Scientist: The target is bacterial holo-[acyl-carrier-protein] synthase: MVLGVGIDIIEVSRIKQSIENYGERFLNRIYTPDEIEYSNAFKDKKYLHFAARFAAKEAFSKAIGTGLTDGFHFKEISISNKSNGEPHIILSGNTLERYAGEIFHISLSHINDVAVATVIREKI

The starting binder is a nanobody, numbered sequentially along its chain: DVQLVESGGGLVQAGGSLRLSCAASGFTFSRYQMYWGRQAPGKGREWVSGVYHDGSNTAYAKSVKGRFTISRDNAKNTLYLQMNNLKPEDTALYYCARIEHGRGTKIYWGQGTQVTVSS

Backbone model:
């Protein structure tokens, strides 16, 4: 049974600008160490990966119905990729405890300067 | 082939302890979050506990928090559940699981190990 759906669209250049303006403070507030390491490996395309992950976390917040408000923790939702590029969500902390009985579906896409993420929330 | 094989279940008196094990094969165990779930007769599956891929973060259902401890040994590809102060309501078939929140639903369950807690 579907409990919620979230979608988010973001300009890659807006994420690039945030990283250039605030550096590691922005990165460490939003992303896990694994996410930073993965994204940085793409060099000149790293901002696309940071943007896609930001969109994914926003889509997740919409799917659970909180938005980016009280109780939402960016770093408790980590986006990881399989060797074939397939994204998946890893939950930790209070978010894991709260939503462990549920399953989330994620898809990412991008074109030029735009990244999009969708998250579907389901009961197991 | 992902394989999850649980062991360590049995009959125990209320207040007793058991340690469950789950042997994992067919995948890189250290890359995945792992979970314990359980199913009592005539009831749906219920989440019990989860652990981050490196063991650094754990989570517990309210009904077992403080009594159960999840752990993992990535060198041995083994997941554990230490169950203390067992109660009759803990009687269930206990499953080890790998749950992936990806493009489609990918849930890999073991066969389960029976835990029976007598009064």
């Amino acid at each position: 049974m579907v409990l919620g759906v979230g979608i988010d669209i973001i300009e890659v250049s807006r994420i690039k600008q945030s990283i250039e303006n605030y550096g590691e403070r922005f990165l460490n507030r939003i992303y896990t160490p694994d996410e930073i390491e993965y994204s940085n490996a793409f060099k000149d395309k790293k901002y696309l990966h940071f943007a896609a992950r930001f969109a994914a976390k926003e889509a997740f917040s919409k799917a659970i119905g909180t938005g980016l408000t009280d109780g939402f923790h960016f770093k408790e939702i980590s986006i990881s990729n399989k060797s074939n590029g397939e994204p998946h969500i890893i939950l930790s902390g209070n978010t894991l405890e709260r939503y462990a009985g549920e399953i989330f579906h994620i898809s990412l896409s991008h074109i030029n300067d735009v990244a999009v993420a969708t998250v579907i929330r389901e009961k197991i | 082939d992902v394989q999850l094989v649980e062991s360590g279940g049995g009959l125990v008196q209320a207040g007793g302890s058991l340690r469950l094990s789950c042997a994992a094969s067919g995948f890189t165990f250290s890359r995945y979050q792992m979970y314990w779930g359980r199913q009592a007769p005539g009831k749906g599956r219920e989440w019990v506990s989860g652990v981050y891929h490196d063991g650094s973060n754990t989570a517990y259902a309210k009904s077992v928090k403080g009594r159960f401890t999840i752990s993992r040994d990535n060198a041995k590809n083994t997941l554990y559940l230490q169950m203390n102060n067992l109660k009759p309501e803990d009687t269930a078939l206990y499953y080890c699981a790998r749950i992936e929140h990806g493009r489609g639903t990918k849930i890999y369950w073991g066969q389960g190990t029976q835990v029976t807690v007598s009064s």

Nothing here is measured; the structures and all effects on binding are a model's predictions.

The first step is I107V in the binder's CDR3, where I107 rests against target I103 and I124. What happens?

Colleague: The swap is predicted to be harmless. Valine only grazes target I103 and no longer reaches I124, so that extra reach seems to matter little. With no gain, the starting design remains the template, the best design so far and the basis for the next swap.

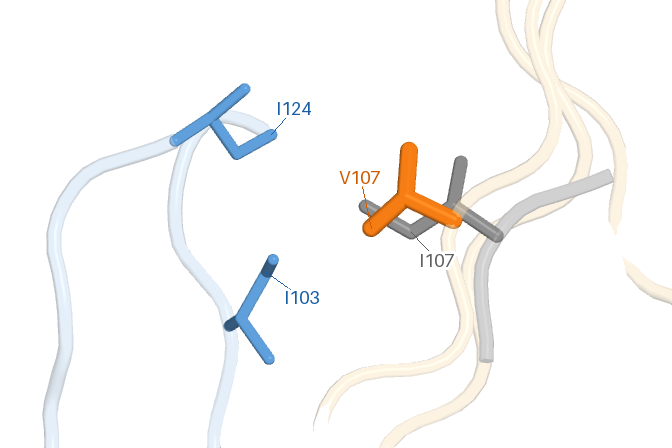
Binder I107V beside target I103 and I124, with the old side chain gray, the new one orange and target residues blue. Only one of the repeated predictions is pictured each time, with dashes for its possible hydrogen bonds; the text goes by what most predictions agree on, which may be fewer bonds.

Scientist: Binder H101, also in CDR3, nestles among target I89, I103 and F104. It makes a backbone-to-backbone hydrogen bond with I89 and also bonds to the backbone of F104. What about H101W?

Colleague: It is predicted to impair binding severely, and the nanobody can no longer be placed reliably. Tryptophan may be too large to reproduce histidine's fit and hydrogen bonding. H101 stays.

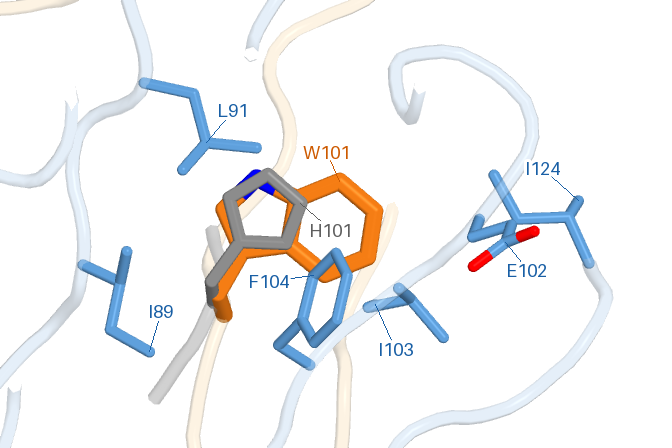
H101W overlaid on the template's pose, with target I89, L91, I103 and F104.

Scientist: G104 in CDR3 just brushes target H105. How does G104R fare?

Colleague: This is predicted to improve binding and becomes the template. The arginine makes only glancing contact with target E86 and H105, but binder T105 gains hydrogen bonds involving backbone atoms with target F104 and H105. Binder K106 also loses its closeness to the like-charged target K82, while binder I99 eases off target I103. The benefit probably comes from a resettled loop.

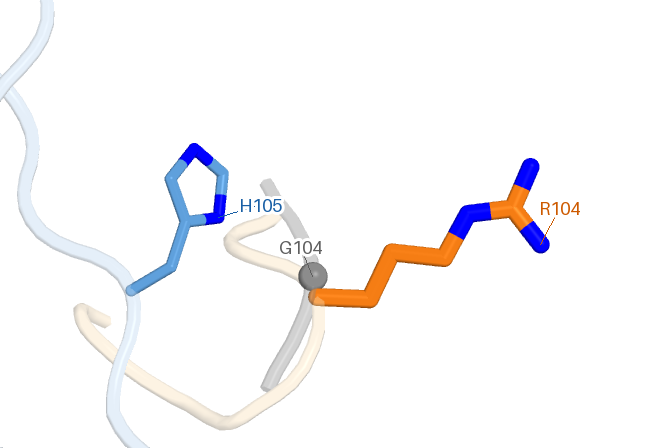
G104R next to target H105.

Scientist: In CDR2, Y52 lies against target I90, L91 and S92. What does Y52G do?

Colleague: Removing the ring is predicted to be helpful, and G52 is carried forward. Glycine makes no lasting contact with the target, so contacts don't explain the gain. Perhaps the tyrosine crowds this surface or constrains its own loop.

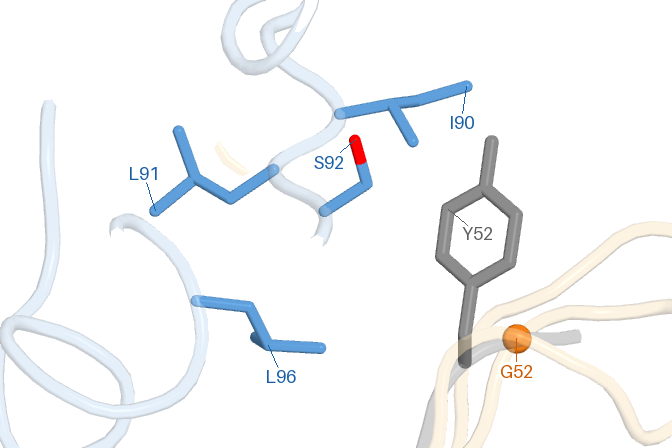
Y52G with target I90, L91, S92 and L96.

Scientist: A59 in CDR2 sits against L96 and E97 on a target helix. And A59K?

Colleague: That is predicted to be very harmful, leaving no dependable bound arrangement. Lysine might seem a natural partner for target E97, but there may be too little room for a long side chain. The template keeps alanine.

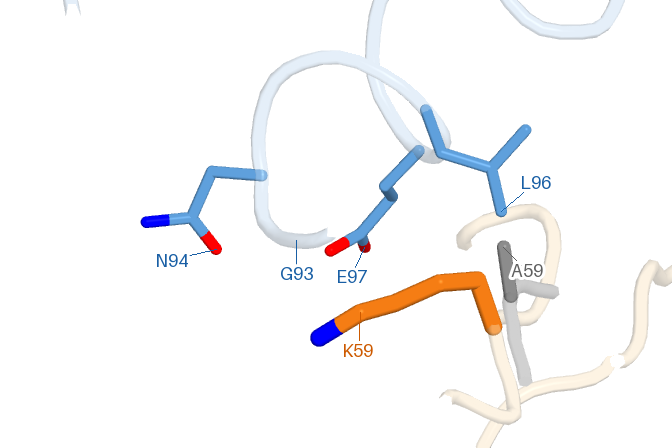
A59K near target G93, N94, L96 and E97.

Scientist: Back to binder H101, with its hydrogen bonds to target I89 and F104 and its contact with I103. What follows from H101A?

Colleague: Alanine is predicted to impair binding greatly, and no convincing complex emerges. It cannot supply the ring's packing or polar atoms, which suggests that avoiding bulk is not enough here. The swap is dropped.

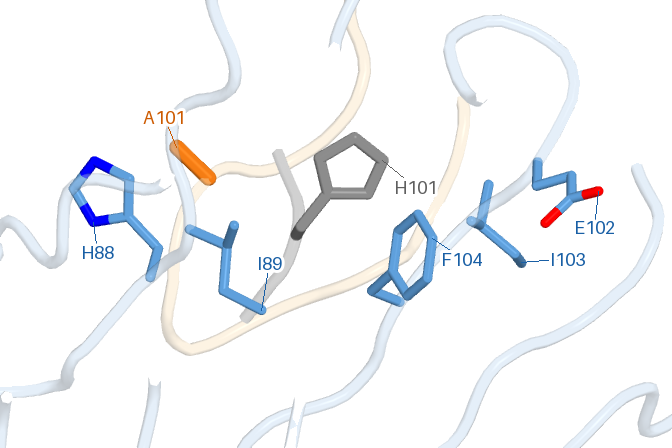
H101A superimposed on the template's pose, with target H88, I89, I103 and F104.

Scientist: N57 in CDR2 leans on target S92. How does N57L compare?

Colleague: It is predicted to be harmful, so N57 remains. Leucine still meets target S92, but binder E100, over in CDR3, loses its packing against target K82 and H88. A purely hydrophobic side chain may suit this polar loop poorly and shift how the nanobody sits.

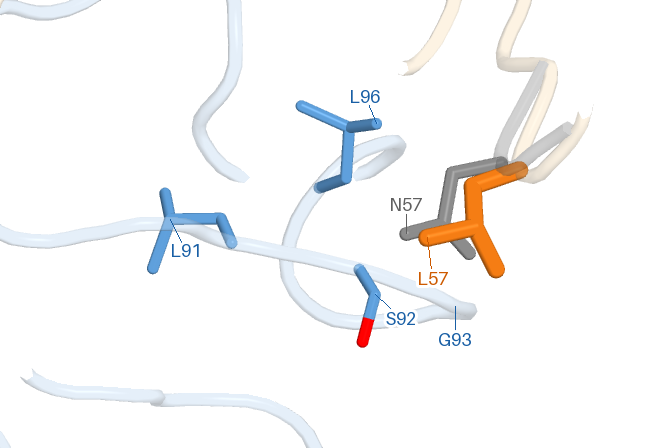
N57L beside target L91, S92, G93 and L96.

Scientist: The next step is A59R, again replacing the alanine that meets target L96 and E97. What is the prediction?

Colleague: Arginine is predicted to impair binding sharply and is not kept. The binder's position becomes uncertain, as with lysine. Both residues are long and positive, so size and charge cannot be separated, but a nearby glutamate is evidently no guarantee of a useful salt bridge.

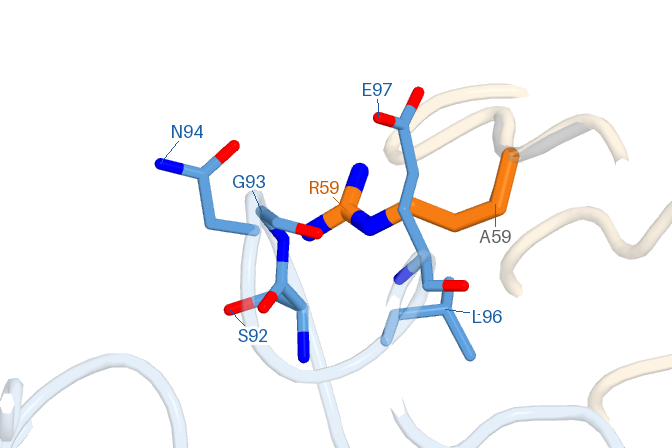
A59R laid onto the template's pose, near target S92, G93, L96 and E97.

Scientist: In the current template, Y35 of CDR1 only skims target L96 and A100. What about Y35W?

Colleague: The swap is predicted to improve binding and joins the template. Tryptophan settles against target G101, E102, I103 and I124, and its broader ring probably covers this partly hydrophobic patch better. There are trades: binder Q33 loses its hydrogen bond to the backbone of target L91, binder A59 leaves target L96, and binder N57 moves from target S92 to G93.

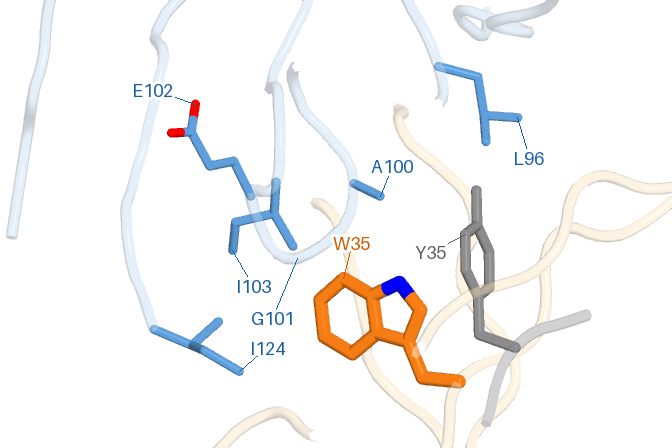
Y35W with target L96, A100, G101, E102, I103 and I124.

Scientist: Binder H101 still bonds to target I89 and F104 and touches I103. How does H101V turn out?

Colleague: It is predicted to be very harmful. Valine keeps the backbone bond to target I89 and contact with I89 and F104, but loses I103 and the hydrogen bond to F104. Binder W35 also parts from target E102, and binder E100 from target H88. Together with tryptophan and alanine, this suggests the site needs both the shape and the polarity of histidine, which stays.

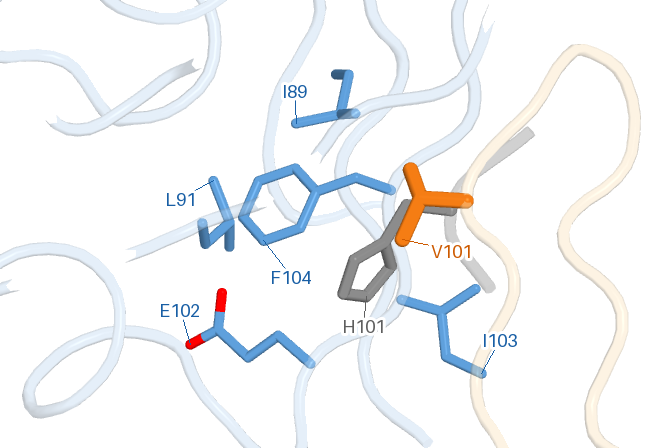
H101V among target I89, L91, E102, I103 and F104.

Scientist: In CDR2, H53 lightly touches target I90, and T58 does the same with target E97. What does H53V/T58Y bring?

Colleague: Together they are predicted to be helpful, and both enter the template. V53 fits against target I90, while Y58 only grazes target L96 and E97. Binder Q33 gains a hydrogen bond to the backbone of target A100, and binder T105 gains one to target H105. Valine against isoleucine is a plausible hydrophobic match, but neither swap appears alone, so neither can take the credit.

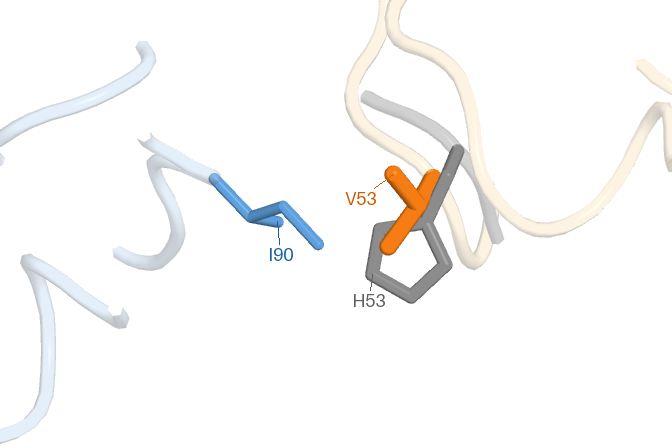
The H53V part of the pair, beside target I90.

Scientist: Now Y58N/G102I. Binder Y58 has those faint contacts with target L96 and E97, and G102 in CDR3 pairs its backbone with that of target I106. What happens?

Colleague: This pair is predicted to impair binding drastically, with no trustworthy placement, and the template is unchanged. A branched side chain in place of glycine could obstruct the backbone pairing, though losing the tyrosine may also be responsible.

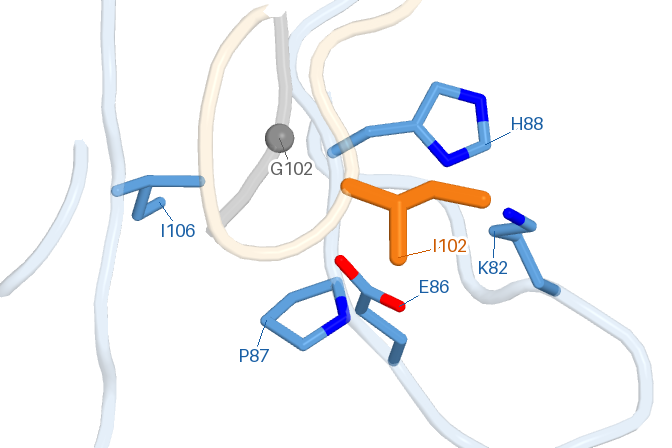
G102I overlaid on the template's pose, with target K82, E86, P87, H88 and I106.

Scientist: Q33 in CDR1 now lies along target L96 and hydrogen-bonds to the backbone of A100. And Q33V?

Colleague: Valine here is predicted to be highly harmful, and the complex has no well-defined arrangement. Its short, nonpolar side chain cannot make that hydrogen bond and may not reach as far across the interface. Q33 is retained.

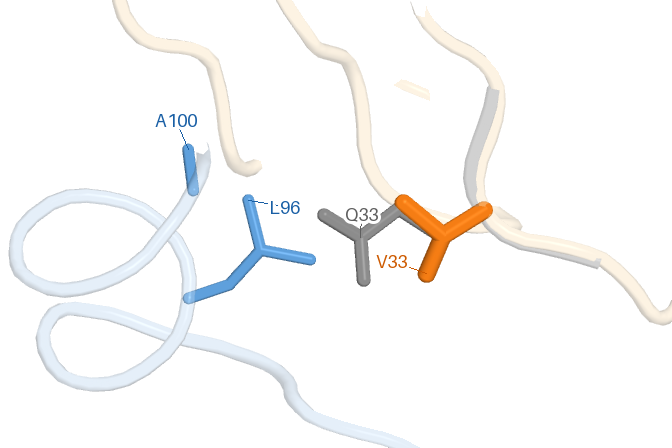
Q33V superimposed on the template's pose, with target L96 and A100.

Scientist: I99 in CDR3 has only marginal contact with target I103. What is the effect of I99M?

Colleague: It is predicted to impair binding strongly, so I99 stays. Methionine actually makes fuller contact with target I103, so the contacts don't account for the result. Possibly the branched isoleucine supports the base of CDR3 in a way flexible methionine cannot.

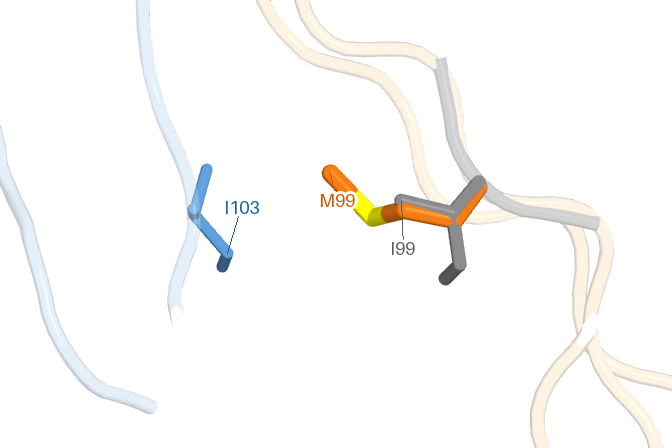
I99M next to target I103.

Scientist: Binder N57 now touches target G93, L96 and E97, with hydrogen bonds to E97 and the backbone of G93. How about N57H?

Colleague: That swap is predicted to be neutral, and the template keeps N57. Histidine stays against target G93 and E97 without those hydrogen bonds, while binder R103 gains a salt bridge to target E86, which may compensate. Given the leucine result, on an earlier template, polarity may matter more here than any particular bond.

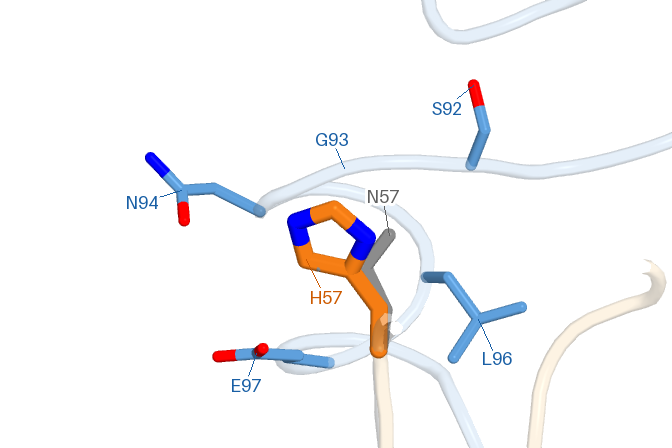
N57H near target S92, G93, N94, L96 and E97.

Scientist: Which design comes out best overall?

Colleague: The one carrying Y35W/Y52G/H53V/T58Y/G104R. That combination is predicted to improve binding greatly over the start, with a confidently modelled interface: DVQLVESGGGLVQAGGSLRLSCAASGFTFSRYQMWWGRQAPGKGREWVSGVGVDGSNYAYAKSVKGRFTISRDNAKNTLYLQMNNLKPEDTALYYCARIEHGRRTKIYWGQGTQVTVSS

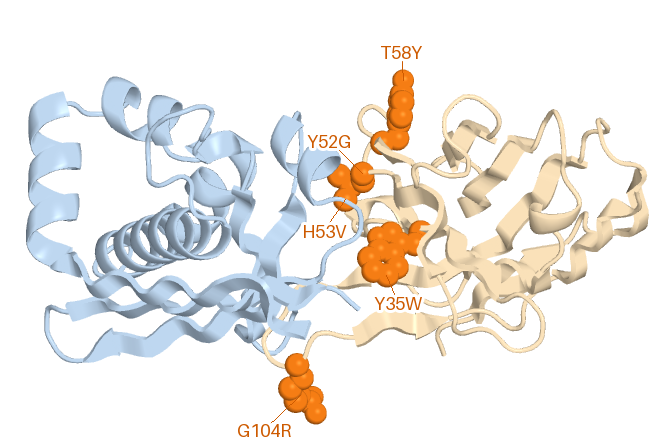
The final complex, with the target pale blue, the binder pale orange and side chains that differ from the start as orange spheres.

Scientist: So what does this target want from a binder?

Colleague: The predictions favor a CDR3 that hydrogen-bonds to the backbone of the target's strands. Binder H101 is central, engaging target I89 and F104, and binder G102 pairs with target I106. Around them, binder E100 forms a salt bridge with target K82, and binder T105 bonds to target H105.

They also favor hydrophobic cover for target I103 and I124, from a broad tryptophan at binder position 35 and isoleucine at 107, where valine is tolerated in the starting design. Binder position 33 suits a glutamine that reaches the backbone of target A100. In CDR2, the preference is for small residues at 52 and 59, a polar one at 57, and V53 with Y58 as a pair. Binder R104 appears to help indirectly.

The predictions argue against replacing binder H101, putting long positive side chains at 59, using valine at 33, leucine at 57 or methionine at 99, and combining Y58N with G102I. Extra contact alone is a poor guide: I99M adds some and is predicted to impair binding, while Y52G removes some and is predicted to improve it.